The target is a DUF4268 domain-containing protein from Aquimarina algiphila.

Target sequence: MDFWKKYNKTIKMKLEEIQKQIEEILKSKLNHLKVSLDDNLETGDFVISVWWNDSEIELTGNYEHNESFMGNKKDILNIYNNEILPFIKSK

Starting binder sequence: MAAFSFGKGLSERQRRFVESALRKADRLLEEGREEEAREALRKMLQIQKNMASKRGIPVEEYLEALRELEKEEDLRRLVERFREELRRNQ

Computed backbone of the complex, before any changes:
């Protein structure tokens, strides 16, 4: 594997793609799933928040469950592999 | 056992997130968008509650703050209270 392909694969792990992956995998497993992304372009800091309910209650701001992942874009691969992916697999 | 107040033991990243949410709530209130400000504060509190729970820190003060948020008619007062707590617990 050449360096450029490996480098591009790592750099192209974008927050939006992670958000969509969480949505796609978990939408069939969790009720009323919402995934939000807060991204600070100046600092590179981000928060990915996952919200869901076990019940059929409306999502108007009263979520039963939350899981949040905070970090910086330069650490995204580590946060993905050690925090986000294990969370996805636990569901 | 010591009761934790809002803002105690926050990491620098958590502190920046809370400060950003408080600024967002202030902007929304200035624009008359009260329900959006309430939602921003609710999301912030729920995230902090989850992180406290994961660390084994009692969540009762966050639950109380969430109850106050739903009853509060003057969100500016609540934002200022959260700001004071954040300063006190630096």
């Amino acid at each position: 594997m050449d360096f450029w392909k490996k480098y591009n694969k790592t750099i192209k792990m974008k927050l939006e793609e992670i958000q969509k992956q969480i949505e796609e995998i978990l939408k069939s497993k969790l009720n009323h799933l919402k995934v939000s992304l807060d991204d600070n372009l100046e600092t590179g800091d981000f928060v990915i928040s996952v919200w869901w309910n076990d019940s059929e209650i409306e999502l108007t701001g009263n979520y039963e469950h939350n899981e949040s992942f905070m970090g910086n874009k330069k650490d995204i691969l580590n946060i993905y592999n050690n925090e986000i992916l294990p969370f996805i697999k636990s569901k | 056992m010591a009761a934790f107040s809002f803002g105690k033991g926050l990491s620098e990243r958590q502190r920046r997130f809370v400060e950003s949410a408080l600024r967002k709530a202030d902007r929304l209130l200035e624009e008359g968008r009260e329900e959006e400000a309430r939602e921003a504060l609710r999301k912030m509190l729920q995230i902090q509650k989850n992180m406290a729970s994961k660390r084994g820190i009692p969540v009762e003060e966050y639950l109380e703050a969430l109850r106050e948020l739903e009853k509060e008619e003057d969100l500016r007062r609540l934002v200022e209270r959260f700001r004071e707590e954040l300063r006190r617990n630096q």

Every structure and effect described here comes from computational prediction, not from measurement.

As a variant of the starting sequence, our first baseline, the design with K8Y and I47Q is predicted to be a weaker binder. The swaps put an aromatic ring in a binder loop and a polar amide in helix 2. Neither sequence can be placed reliably on the target, so there are no contacts to explain the drop. Both swaps are discarded.

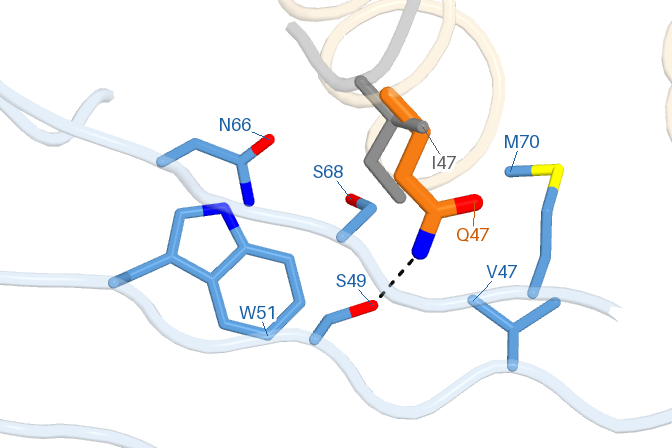
The I47Q swap near target V47, W51 and S68, with the old side chain in gray, the new one in orange and target residues in blue. Here and below, any dashes link polar atoms that lie close in one sampled model; the text goes by what most predictions agree on, which may be fewer bonds.

With only I47Q installed, the design is again expected to be an inferior binder. Its placement remains uncertain, but we learn that trading this hydrophobic side chain for a polar one is costly even without K8Y. The baseline keeps I47.

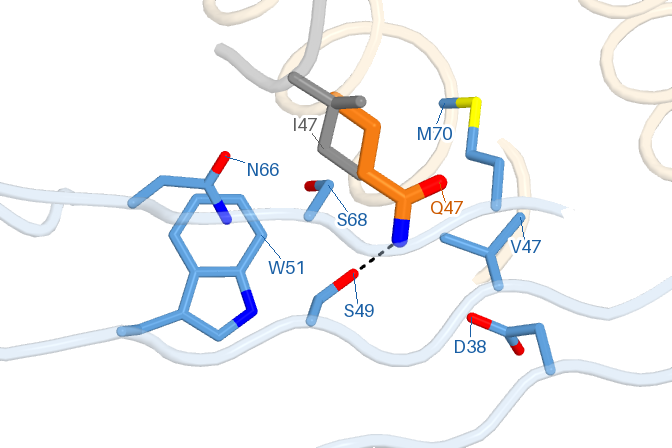
The I47Q swap with target V47, S49, W51 and M70.

With Q46N and L63E together, predicted engagement with the target intensifies greatly. The binder now has a well-defined position, in which N46 on helix 2 rests against target W51, while E63 on helix 3 makes no consistent contact. The shorter amide may fit better beside the tryptophan, or the glutamate may act indirectly through the binder's fold. We cannot divide the credit, and both swaps enter the baseline.

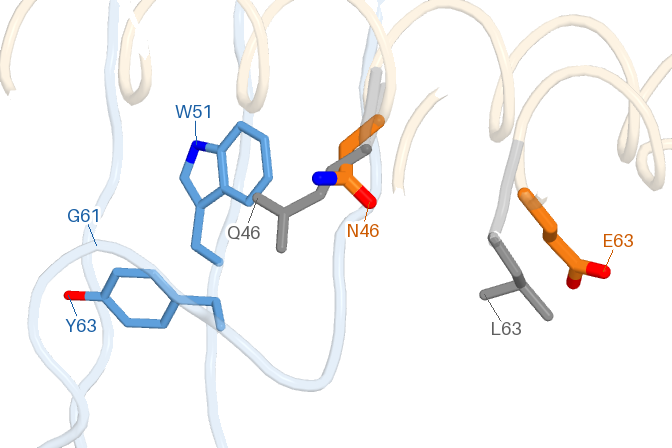
The Q46N and L63E swaps, shown with target W51, G61 and Y63.

Predicted binding by the M51N variant trails that of the new baseline by a wide margin. Binder M51, on helix 2, lies against target S68 and M70; with asparagine there, the model no longer settles on a binding arrangement. A short, polar side chain is probably a poor partner for the target's greasy methionine. M51 stays.

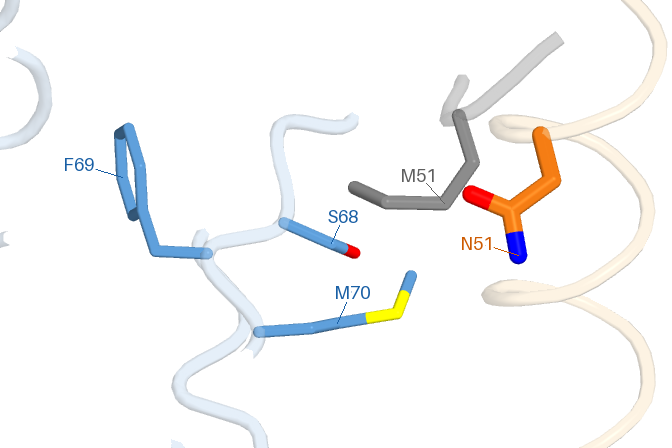
The M51N swap with target S68, F69 and M70.

Computed for F17Y: tighter binding to the target. On helix 1, both the old and new rings sit against target V47 and M70, so the contacts do not explain the gain. Tyrosine preserves the aromatic surface that suits these nonpolar neighbors and merely adds a hydroxyl at its tip. Y17 joins the baseline.

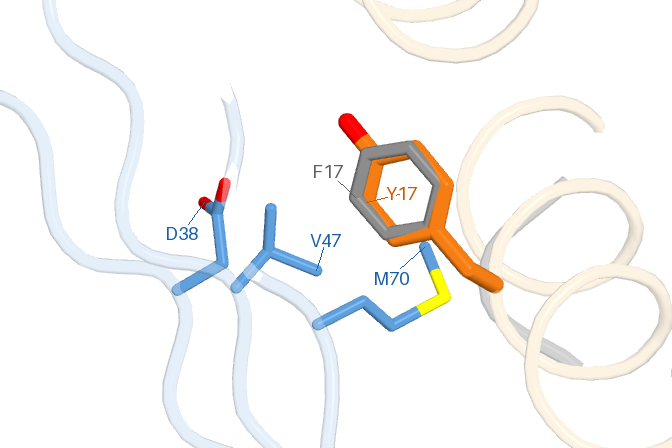
The F17Y swap with target D38, V47 and M70.

The K54L design is predicted to be a much weaker binder than the baseline. Binder K54, on helix 2, forms a salt bridge with target E67 and a hydrogen bond to the backbone of target S68. Leucine can do neither, which plausibly explains why the variant has no dependable placement. The lysine is kept.

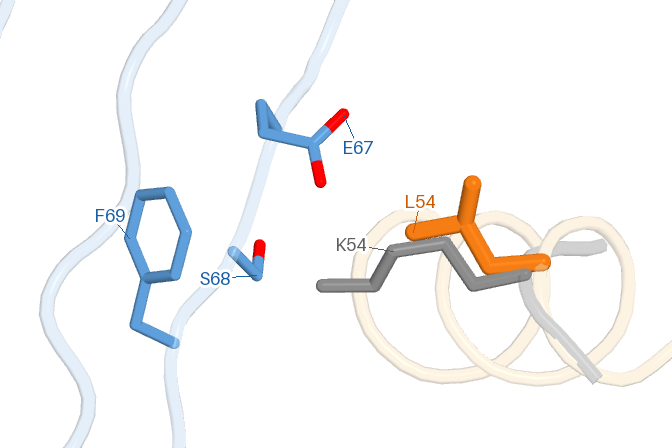
The K54L variant laid onto the earlier design's pose, with target E67, S68 and F69.

With R13V and K54L installed, the design is expected to be a far inferior binder. Binder R13, on helix 1, lies along target D45, M70 and G71, pairing its charge with D45 and hydrogen bonding to the G71 backbone. Valine lacks both the reach and the charge, and the complex becomes uncertain. However, K54L alone already causes a large drop, so this says little about R13V itself. Neither is adopted.

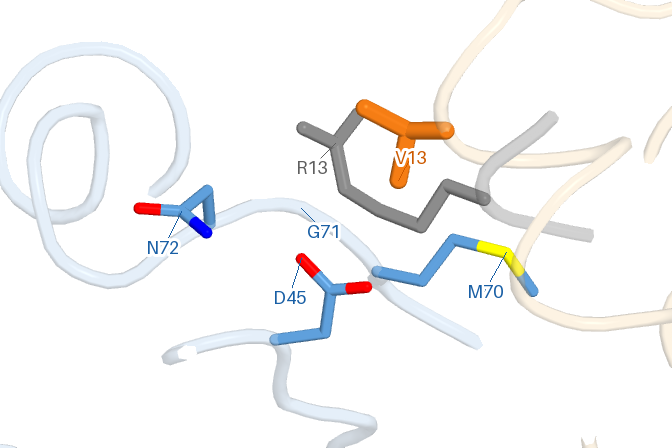
The R13V swap with target D45, M70, G71 and N72.

The Q48W variant's predicted engagement with the target fades sharply. Binder Q48, on helix 2, only grazes target M70, and the tryptophan version cannot be positioned with confidence. Losing so light a contact hardly explains the result; the bulky ring may instead crowd the interface or the binder's own helices. Q48 remains.

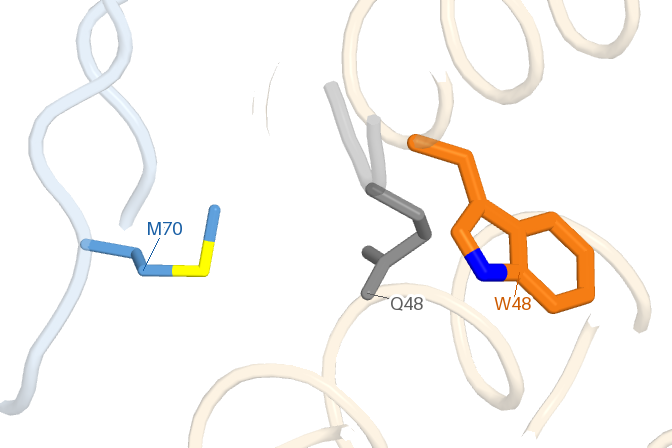
The Q48W swap beside target M70.

Predicted binding with Y17R and R42K falls far behind that of the baseline. Binder Y17 covers target V47 and M70, while R42 on helix 2 brushes target G61 and N62. After the swaps, no reliable arrangement emerges. Replacing a ring with a charge on a nonpolar patch is the more obvious suspect, but the paired change cannot establish that. Both are dropped.

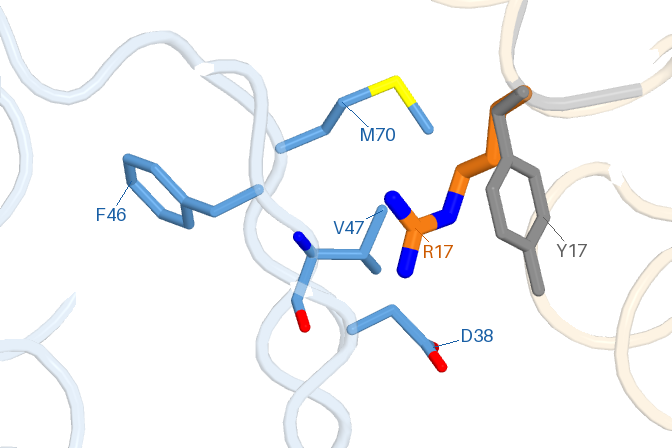
The Y17R variant laid onto the earlier design's pose, with target D38, F46, V47 and M70.

Computed for R13K: much weaker binding to the target. Lysine still lies against target M70 and G71, but loses the salt bridge to D45 and the hydrogen bond to the G71 backbone. Elsewhere, binder K43 gains a hydrogen bond to target S36, and binder N50 loses contact with target E67. Positive charge alone seems insufficient: arginine's broad guanidinium group can serve several partners in a way that lysine's amine apparently cannot here. R13 stays.

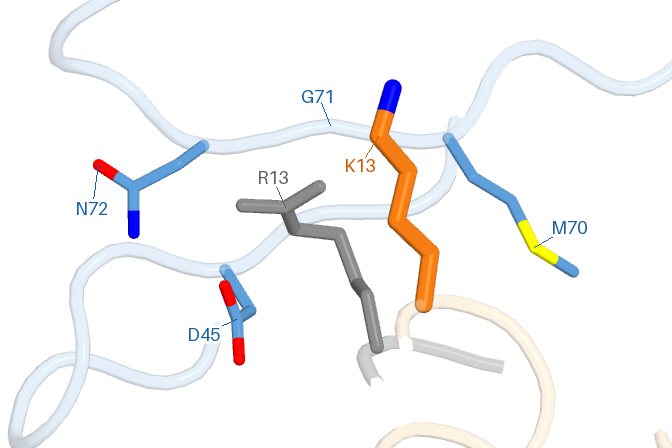
The R13K swap with target D45, M70, G71 and N72.

As a variant of the baseline, I47L is predicted to be a much weaker binder. Binder I47 nestles against target V47, W51 and S68; leucine keeps V47 but exchanges the other two for M70. Binder K43 also leaves target W51, and binder N50 rearranges its hydrogen bonds to target N66 and S68, losing those to the backbone. Binder Y17 gains a hydrogen bond to target D38. These isomers branch at different carbons, so shape probably matters beyond hydrophobicity. The swap is not kept.

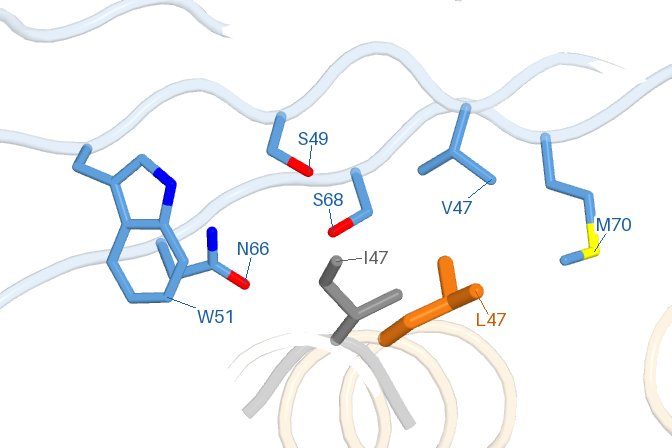
The I47L swap with target V47, W51, S68 and M70.

With N50H installed, the design is expected to be a markedly inferior binder. Binder N50, on helix 2, hydrogen bonds to the backbone of target N66 and S68, a job well suited to an amide that both donates and accepts. Histidine loses those bonds and leans against target W51, H65 and N66. The disturbance spreads: binder R13 leaves target D45 for E83 and the M70 backbone, while binder K43 trades target W51 for S36. The larger ring seems to shift the whole fit, and N50 is retained.

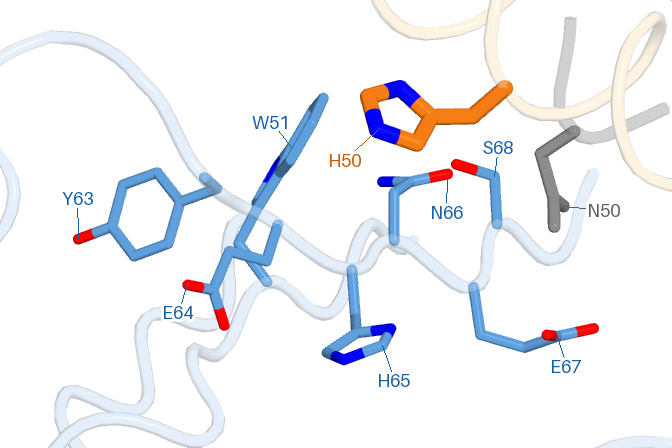
The N50H swap with target W51, H65, N66, E67 and S68.

The M51L variant's engagement with the target is predicted to intensify. Both side chains touch target M70, so the contacts leave the gain unexplained. Leucine preserves the hydrophobic character that asparagine removed, and being less flexible than methionine, it may cost less to hold in place. L51 becomes part of the baseline.

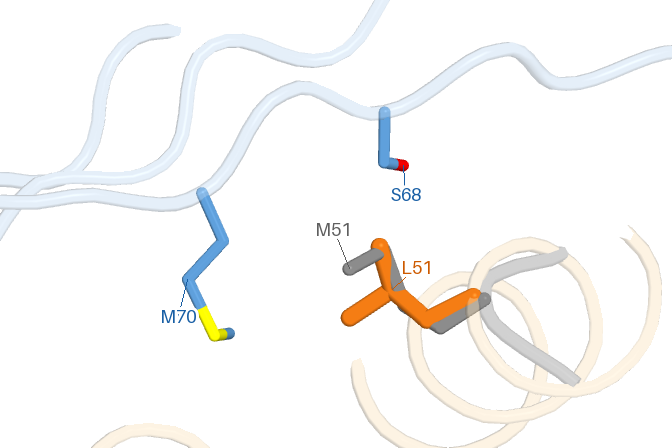
The M51L swap with target S68 and M70.

On this updated background, predicted binding with I47L trails that of the baseline badly. Once more, leucine keeps target V47 and reaches M70 at the expense of W51 and S68. Binder N50 gains contact with target S68 but loses its fit against N66 and its hydrogen bond to E67. A new salt bridge from binder E39 to target K34 does not make up the difference. The repeat strengthens the case for keeping isoleucine.

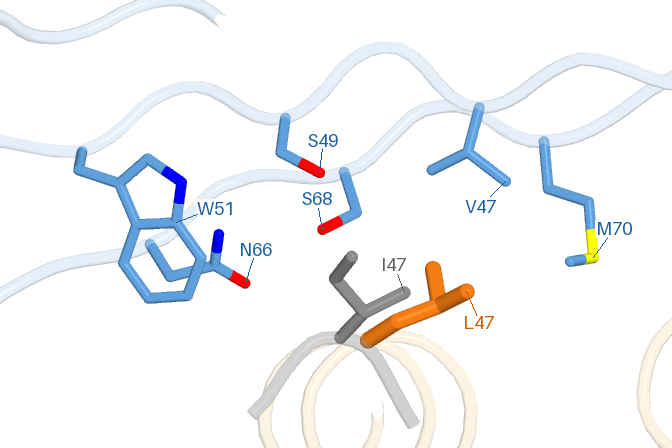
The I47L swap in the L51 background, with target V47, W51, S68 and M70.

Computed for I47V: much weaker binding to the target. Valine branches like isoleucine but is a carbon shorter. It still meets target V47 and S68 but no longer reaches W51, and binder R42 loses its hydrogen bond to the target G61 backbone. Leucine and valine both give up W51, suggesting that this contact is part of isoleucine's advantage. I47 stays.

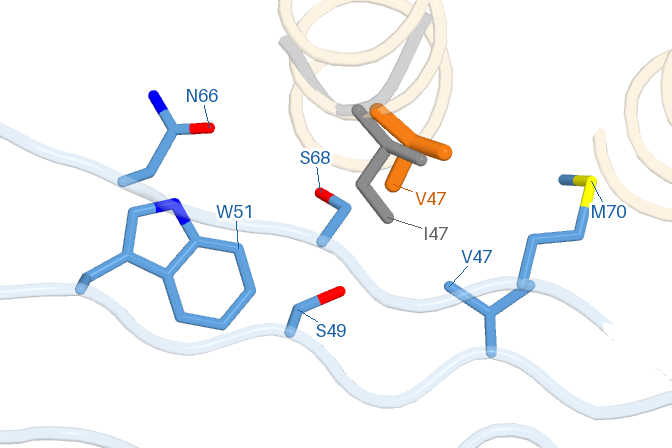
The I47V swap with target V47, W51 and S68.

The design carrying Q14Y and R16E is predicted to be a far weaker binder than the baseline. On helix 1, binder Q14 rests on target M70 and R16 forms a salt bridge with target D45. The variant's position is unresolved. Glutamate would be expected to repel D45, and tyrosine might crowd M70, but either or both could be responsible. Neither is carried forward.

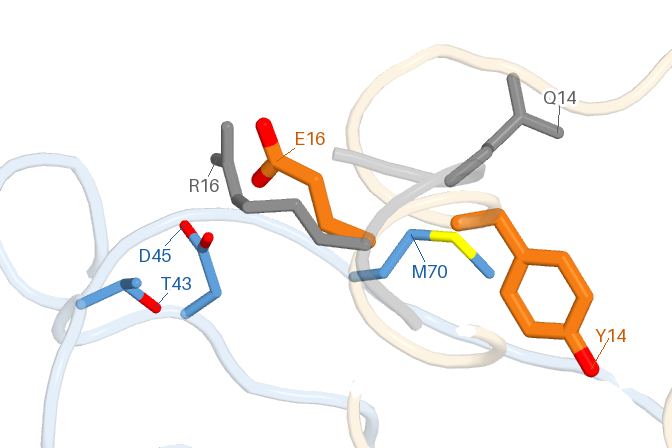
The Q14Y and R16E swaps with target T43, D45 and M70.

With R42G and E70V installed, the design is expected to be a greatly inferior binder. Binder R42 hydrogen bonds to a target loop, at N62 and the G61 backbone, while binder E70 on helix 3 only skims N62. The model cannot place the variant with any certainty. Glycine removes the bonding side chain and tends to loosen helices, although valine, also a modest helix former, may contribute. The baseline is unchanged.

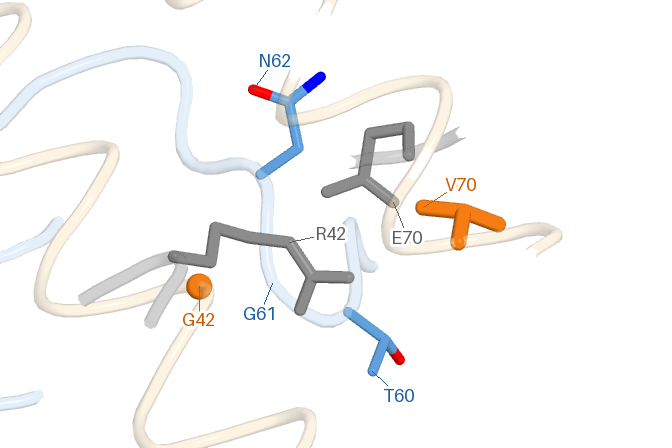
The R42G and E70V swaps with target T60, G61 and N62.

The K43M variant's predicted engagement with the target remains about steady. Binder K43, on helix 2, forms a salt bridge with target D38 and lies against W51; methionine keeps only the W51 contact. The salt bridge may contribute little, or better nonpolar contact with the ring may offset its loss. With no clear gain, the baseline keeps K43.

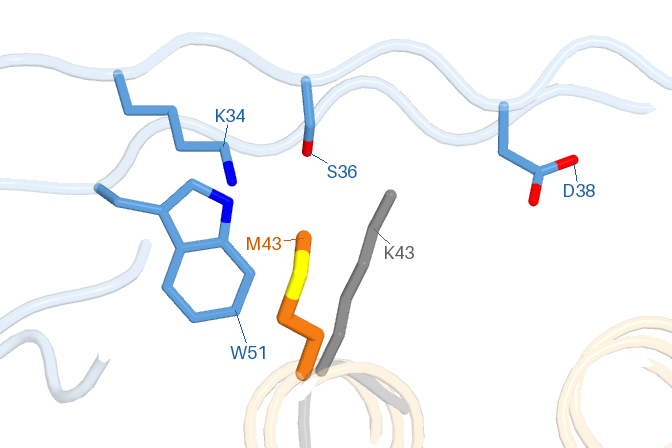
The K43M swap with target S36, D38 and W51.

Predicted binding with R13Y and K43Y lags far behind that of the baseline. Binder Y13 lies against target M70, G71 and N72, without arginine's bonds to D45 and the G71 backbone. Binder Y43 loses the salt bridge to target D38, but stays against W51 and hydrogen bonds to it and to S36. The earlier R13K and K43M results point toward position 13 as the main cost, though neither tyrosine is tested alone. Both swaps are discarded.

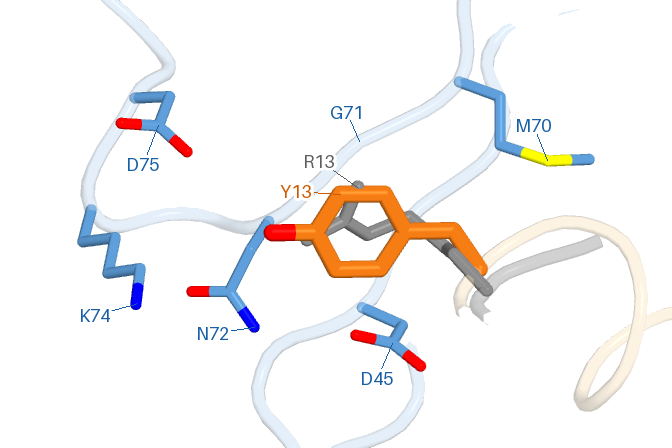
The R13Y swap with target D45, M70, G71 and N72.

The best design overall therefore carries F17Y, Q46N, M51L and L63E. It is predicted to bind far better than the starting sequence, with a confidently modelled interface.

Final binder sequence: MAAFSFGKGLSERQRRYVESALRKADRLLEEGREEEAREALRKMLNIQKNLASKRGIPVEEYEEALRELEKEEDLRRLVERFREELRRNQ

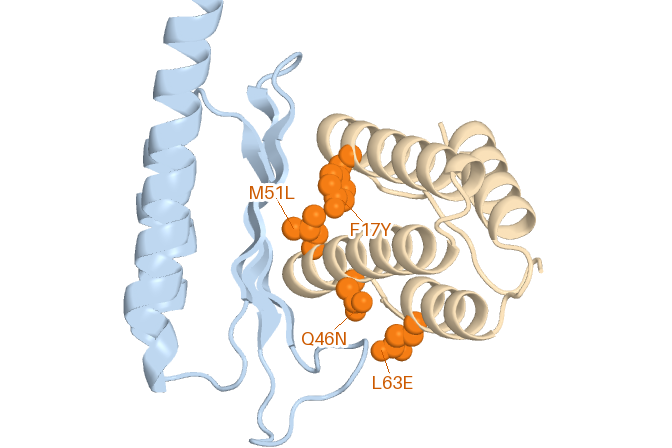
The whole final complex, with the target in pale blue, the binder in pale orange and side chains that differ from the start as orange spheres.

For this target, the predictions favor a binder whose first two helices cover the nonpolar strand residues V47, W51 and M70 with closely fitting side chains. On the binder, that means isoleucine at 47, in preference to leucine, valine or glutamine; tyrosine over phenylalanine at 17; and leucine over methionine at 51. Binder N46 adds contact with target W51, though its benefit is known only together with E63. Binder position 43 also lies on that tryptophan and accepts lysine or methionine.

Around this center, the predictions favor specific polar partners. The binder needs arginine at 13 for target D45 and the G71 backbone, asparagine at 50 for the backbone of target N66 and S68, and lysine at 54 for target E67 and the S68 backbone. Binder Q14, R16 and R42 are also worth keeping for target M70, D45 and the G61–N62 loop respectively, although they are changed only in pairs.

The predictions argue against small polar residues at binder 47 or 51, bulky rings at 48 or 50, and removing the charge at 54. Even conservative swaps deserve caution: R13K, I47L and I47V preserve the general chemistry, yet each loses particular contacts and much of the predicted binding.